# Substitutions in a minibinder against a Corynebacterium cupin

The target was a cupin from Corynebacterium.

Target sequence: MDNLDTKARDLLAKAINSAHGRAAKIIINEGHLRQTAIALAKGTETSEHNAPKCESVLVLMGEIAIGDAIVGEGEFFVPDADRRTVTANEHSVYLLTTVV

Starting binder sequence: SIEALIAAATKEFARALGQLKDIHIWFLAKGLLKMADEVEAKLDSWAASYKEAVAEARKTGDEGAFRKFFTKMMKEIRKFLREQQKKVKENQ

Backbone model:
Amino acid sequence: MDNLDTKARDLLAKAINSAHGRAAKIIINEGHLRQTAIALAKGTETSEHNAPKCESVLVLMGEIAIGDAIVGEGEFFVPDADRRTVTANEHSVYLLTTVV
Amino acid sequence: SIEALIAAATKEFARALGQLKDIHIWFLAKGLLKMADEVEAKLDSWAASYKEAVAEARKTGDEGAFRKFFTKMMKEIRKFLREQQKKVKENQ
């Protein structure tokens, strides 16, 4: 049985062991719907220039800052289309949902 | 010192690879999987080459050889990064 908690823990281990503090994996690739799991080691800050527009962000583990919003475990955030830097306040994993 | 050189280079390397990984994630999120695969392959290749170069530099102590390698590699990485940033803009 696969579950999201096990996948998130494995992905976070990869992020922590990388030079850049990041790991990512496609979770859903169906029709126009995409869900990408992203792990960030604590202190990692993503580039705002390369931030994808997305429909929602759901935090599975840890806590991230997206612009002015602080989003913790079990919380979700619906961005209003602006590009935003994501900063990992703790070792974190989130699901990025996009429609393509 | 060789260790001070490696530490400075590693910081610059990690920052550049981080930018490319952010683009890799962008391509995944947009379902541009062929472009995502290309970026991931480059990231893996440069990480492996850098690891080997660091090991060689520690073994030999040859700062000049390491600087020459690192300068050449960073030129390639920055060129590829600019190309990928252009693709991101083109595929918005």

All structures and changes in binding described here were computed, and none was checked by measurement.

## Q19E+D44E

Predicted binding improved with Q19E+D44E, and this candidate became the incumbent. Binder position 19, in helix 1, only grazed target Asn50 before and after, while position 44, in helix 2, made no lasting contact. Binder Asp22 gained packing against target Ser47, but the contacts did not reveal which substitution helped.

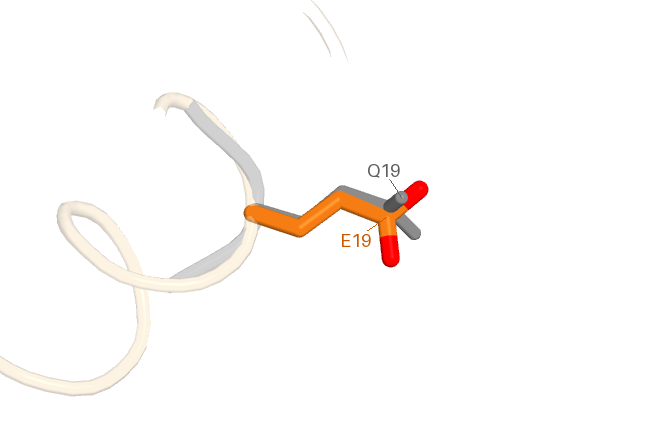
Q19E, with no target residue near enough to draw; close-ups show the old side chain in gray, the new one in orange and target residues in blue. These views use one predicted model apiece and draw its polar contacts as dashes; only those that persist from model to model count as bonds in the text.

## L33S

L33S was computed to be unfavorable and was dropped. In helix 2, binder Leu33 had brushed target Ile26 and Asn29, whereas serine kept no steady contact. The leucine may have provided some nonpolar cover at the interface edge or supported the binder's own fold.

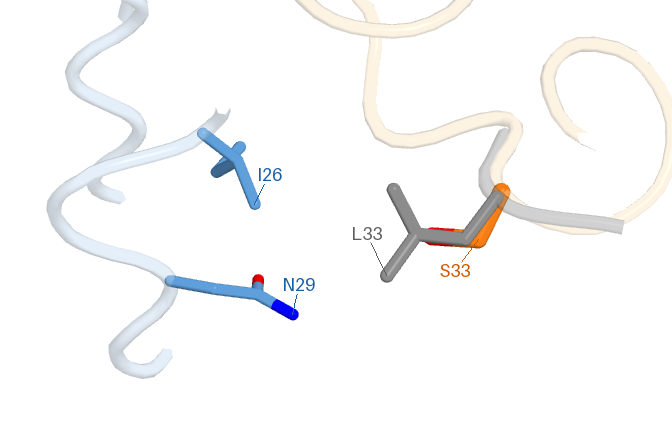
L33S beside target Ile26 and Asn29.

## L17N+E19M+L28A

L17N+E19M+L28A gave a large predicted loss, so the incumbent stayed. Binder Leu17 had rested against target His20, Leu28 against target Ala24 and Thr36, and Glu19 had skimmed target Asn50. The candidate could not be placed reliably. Removing two packing leucines was a plausible cause, though the three effects could not be separated.

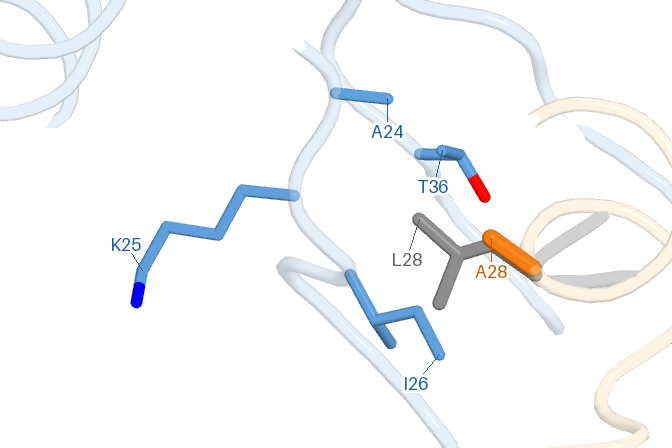
L28A with target Ala24, Lys25, Ile26 and Thr36.

## F13Y+K30R

With F13Y+K30R, predicted binding was essentially unchanged, and neither substitution was kept. Binder Tyr13 packed against target Ala19, which phenylalanine had only grazed. Binder Arg30 retained lysine's light touch on target Val100 and added one on Arg34. These extra contacts apparently brought no net benefit.

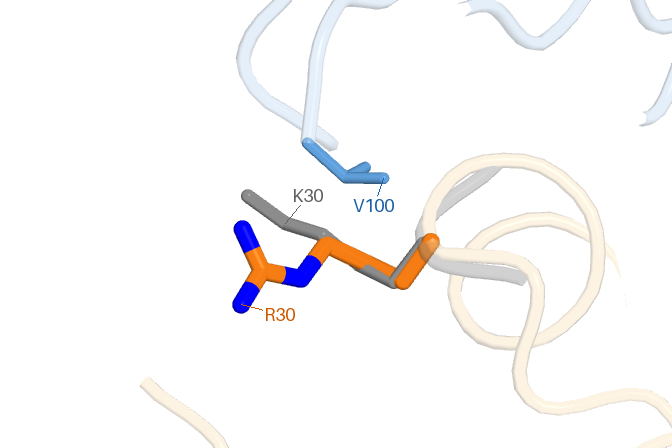
K30R near target Val100.

## D22H

By the model, D22H made the binder far less likely to bind, and it was discarded. Binder Asp22 had formed a salt bridge with target Arg22, hydrogen-bonded to the backbone of target Ser47 and lain against Thr46. No dependable pose emerged with histidine, which is bulkier and mostly neutral, and probably could not replace the compact carboxylate.

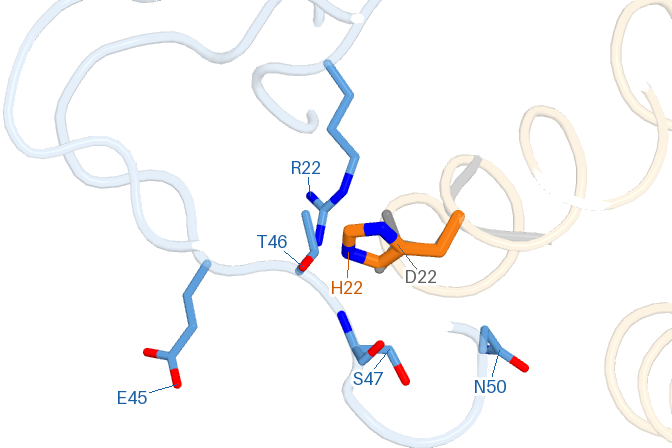
D22H, overlaid on the earlier design's pose, with target Arg22, Thr46 and Ser47.

## W26I

W26I sharply reduced predicted binding and was not retained. Binder Trp26 had packed against target Pro52, and isoleucine touched Asn50 and Ala51 as well. However, binder Asp22 lost its packing with target Ser47, as did binder Ile23 with target Asn50. Exchanging a flat ring for a branched side chain may have shifted how helix 1 sat.

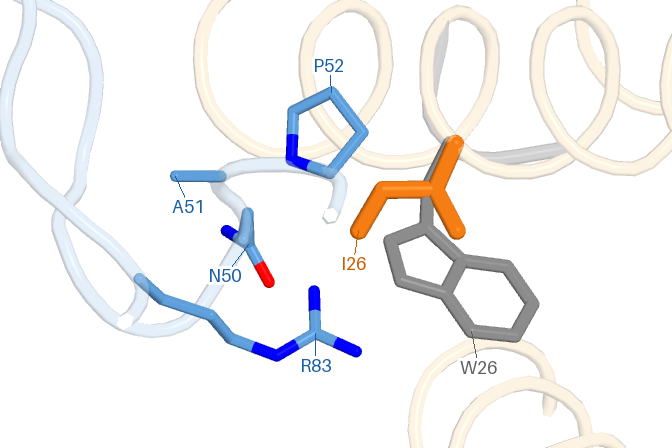
W26I with target Asn50, Ala51, Pro52 and Arg83.

## G18D+I25L

G18D+I25L was computed to be strongly unfavorable, leaving the incumbent in place. The backbone of binder Gly18 had hydrogen-bonded to target Arg22, and binder Ile25 had nestled against target Ala24 and Ile38. The candidate had no convincing bound arrangement. Aspartate may have crowded the close backbone approach, leucine may have fitted the nonpolar patch poorly, or both.

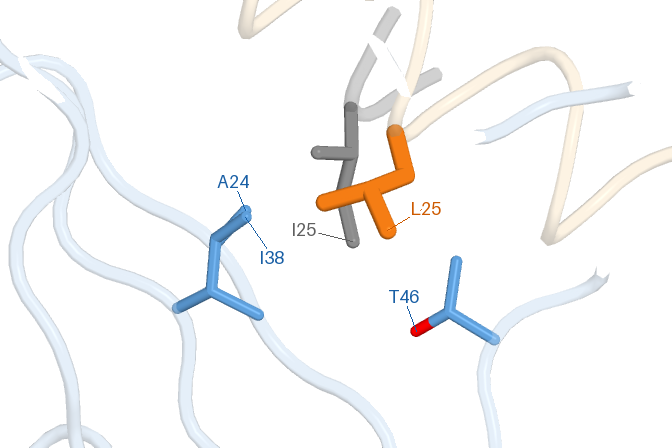
I25L with target Ala24, Ile38 and Thr46.

## L28N

L28N produced a large predicted loss and was set aside. Binder Leu28 had covered target Ala24 and Thr36, both on strands, and with asparagine the binding pose became uncertain. Since the two side chains are similar in size, this single substitution suggested that the site needed nonpolar character.

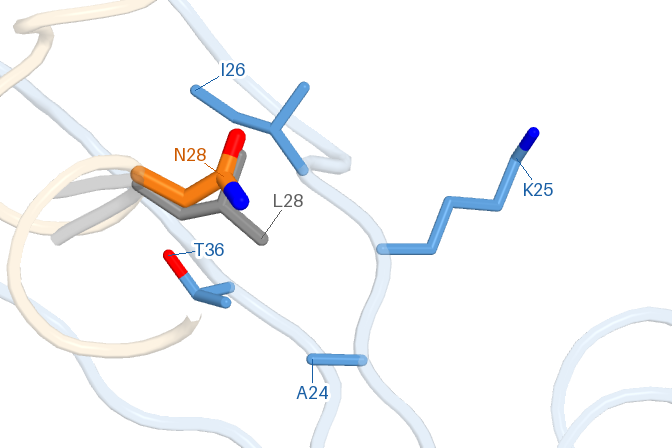
L28N, overlaid on the earlier design's pose, with target Ala24, Lys25, Ile26 and Thr36.

## A29L

The A29L candidate was much less likely to bind, by the model, and was rejected. Binder Ala29 had touched target Pro52 and made a backbone hydrogen bond to target Thr98. Leucine reached target Thr36 and Leu96 but lost that bond. Binder Leu28 moved from target Ala24 and Thr36 to Ile26, and binder Gly18 lost its bond to target Arg22. The added bulk seemed to displace the helix.

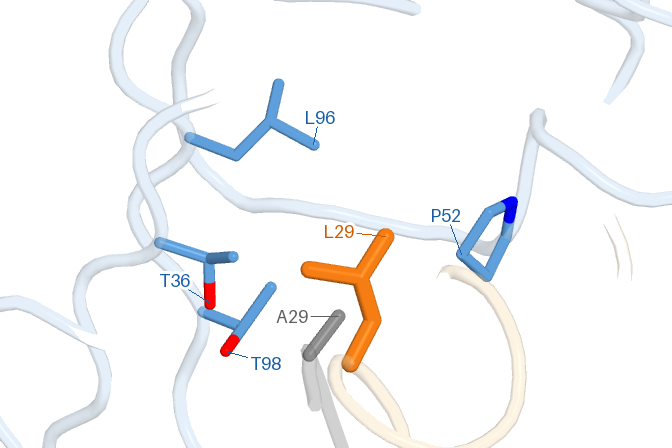
A29L among target Thr36, Pro52, Leu96 and Thr98.

## W26F

W26F brought a predicted gain and joined the incumbent. Binder Phe26 preserved the packing against target Pro52, while binder Asp22 added a hydrogen bond to target Ser47. Aromatic faces often pair well with proline. Taken with W26I, this suggested that a ring mattered here and that the smaller ring let its neighbors settle better.

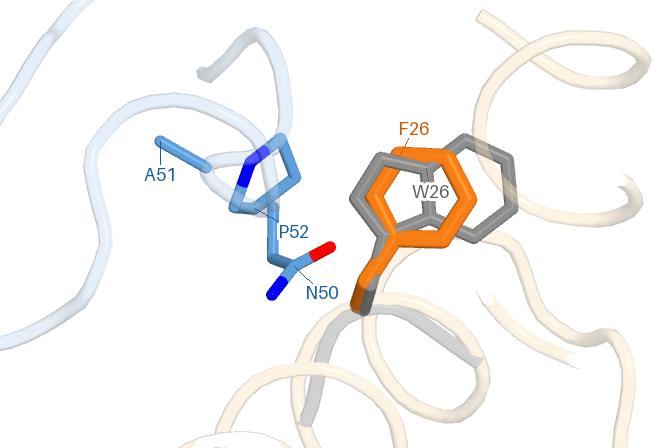
W26F with target Asn50, Ala51 and Pro52.

## K21Y+A29L

Predicted binding was greatly reduced by K21Y+A29L, and the pair was dropped. Binder Tyr21 kept lysine's contacts with target His20, Arg22 and Ala23 and added a hydrogen bond to the Ala24 backbone. Binder Leu29 again forfeited the bond to target Thr98. Binder Gly18 also lost its bond to target Arg22, and Glu19 lost those it had by then formed with target His49 and Asn50. Given its result alone, A29L was the likelier cause.

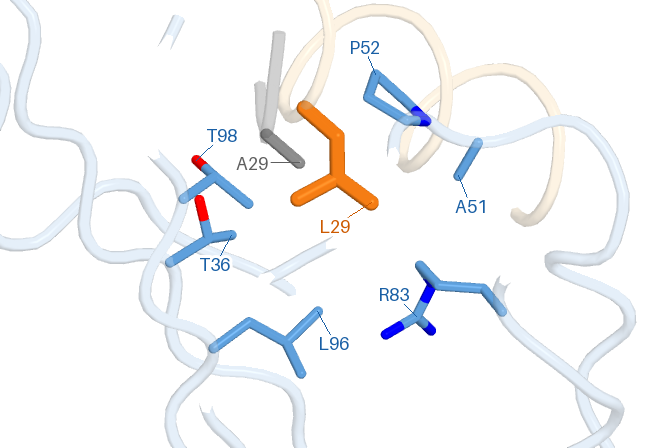
A29L with target Thr36, Ala51, Pro52, Leu96 and Thr98.

## G18A

G18A was computed to be unfavorable, so glycine stayed. Binder Ala18 only skimmed target His20 and Arg22, and the backbone hydrogen bond to Arg22 disappeared. Although alanine generally stabilizes helices better than glycine, even a methyl group seemed too large for this close approach.

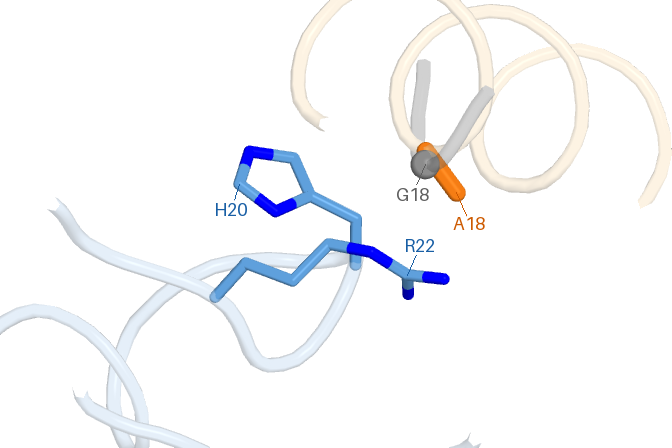
G18A beside target His20 and Arg22.

## E52A

E52A left predicted binding about the same and was not carried forward. Neither glutamate nor alanine at this position in binder helix 2 made steady contact with the target, consistent with a site outside the interface.

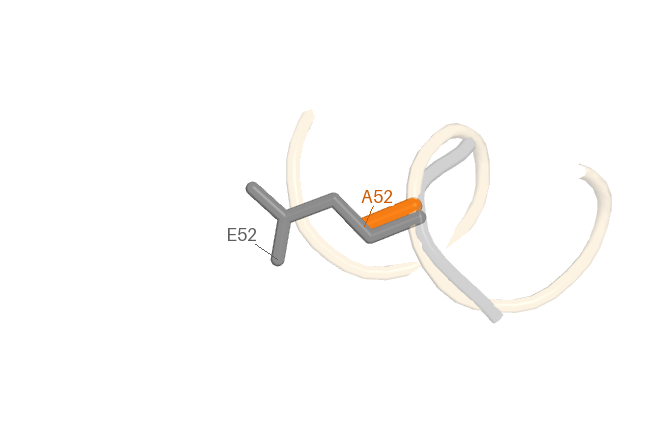
E52A, with no target residue near enough to draw.

## K21A+H24E+A47E

The K21A+H24E+A47E candidate was more likely to bind, by the model, and became the incumbent. Binder Ala47 had made no lasting contact, but Glu47 reached from helix 2 to target Ser18 and Ala19, hydrogen-bonding to the Ala19 backbone and to His20. Binder Ala21 still touched target His20 and Arg22, though no longer Ala23, and binder position 24 stayed off the target. The new carboxylate contacts offered an attractive explanation, but no candidate isolated A47E.

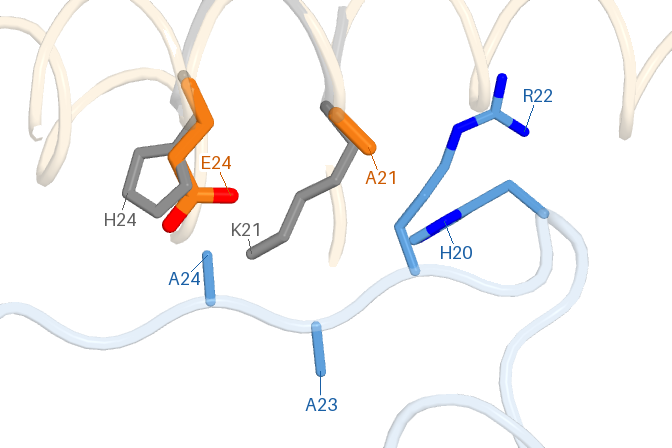
K21A+H24E with target His20, Arg22, Ala23 and Ala24.

## A29I+G31D+Q92E

A29I+G31D+Q92E led to a large predicted loss and was discarded. In the binder's loops, Asp31 and Glu92 formed salt bridges with target Arg34 and Arg83, respectively, which their predecessors had only touched. Binder Ile29 reached target Leu96 but lost the bond to Thr98, and binder Glu19 lost its bonds to target His49 and Asn50. As with leucine, bulk at position 29 probably disturbed the helix, outweighing any benefit from the charge pairs.

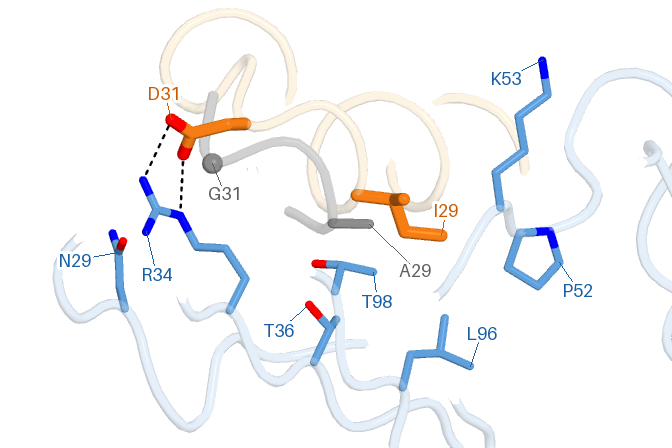
A29I+G31D with target Arg34, Pro52, Leu96 and Thr98.

## D22N+I25V

D22N+I25V reduced predicted binding, and the incumbent held. Neutral binder Asn22 made a hydrogen bond to target Arg22 in place of the salt bridge and lost the hydrogen bonds to target Ser47. The shorter binder Val25 retained target Ile38 but no longer reached Ala24. Either substitution could have contributed.

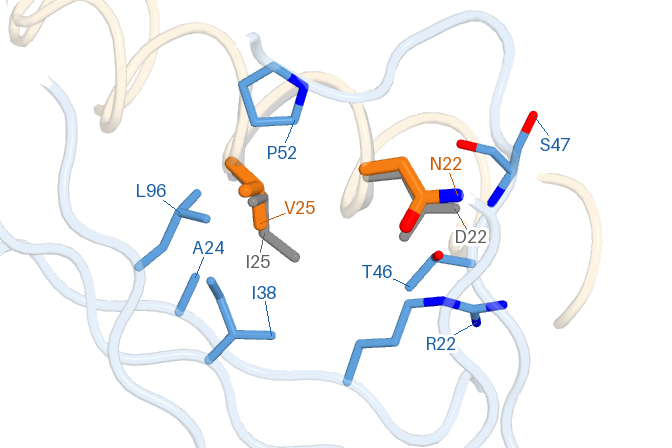
D22N+I25V with target Arg22, Ala24, Ile38 and Ser47.

## Q19E+K21A+H24E+W26F+D44E+A47E

The best design overall combined these substitutions, and its predicted binding was greatly improved over the start, with a confidently modelled interface.

Final binder sequence: SIEALIAAATKEFARALGELADIEIFFLAKGLLKMADEVEAKLESWEASYKEAVAEARKTGDEGAFRKFFTKMMKEIRKFLREQQKKVKENQ

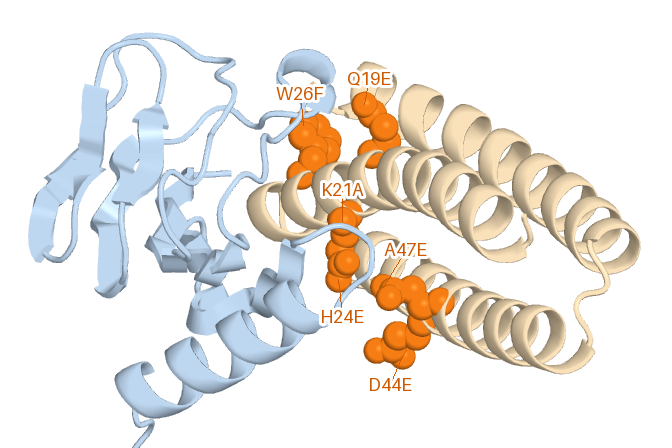
The whole final complex, with the target in pale blue, the binder in pale orange and side chains that differ from the start as orange spheres.

## What the predictions favored

Binder helix 1 carried most of the interface. The predictions favored aspartate at position 22 to engage target Arg22 and Ser47, and an aromatic ring at 26 against target Pro52, with phenylalanine preferred to tryptophan. Nonpolar binder Ile25 and Leu28 suited the strand surface formed by target Ala24, Thr36 and Ile38. Small residues mattered too: binder Gly18 and Ala29 allowed backbone hydrogen bonds to target Arg22 and Thr98.

Around this core, the favored design paired binder Glu19 with target His49 and Asn50, binder Glu40 with target Lys14, and binder Glu47 with target Ala19 and His20, although none of these glutamates was tested alone.

The predictions argued against enlarging binder positions 18 or 29, making Leu28 or Leu33 polar, removing the charge at 22 or giving up the ring at 26. Added contacts did not rescue candidates that appeared to disturb the close fit of helix 1.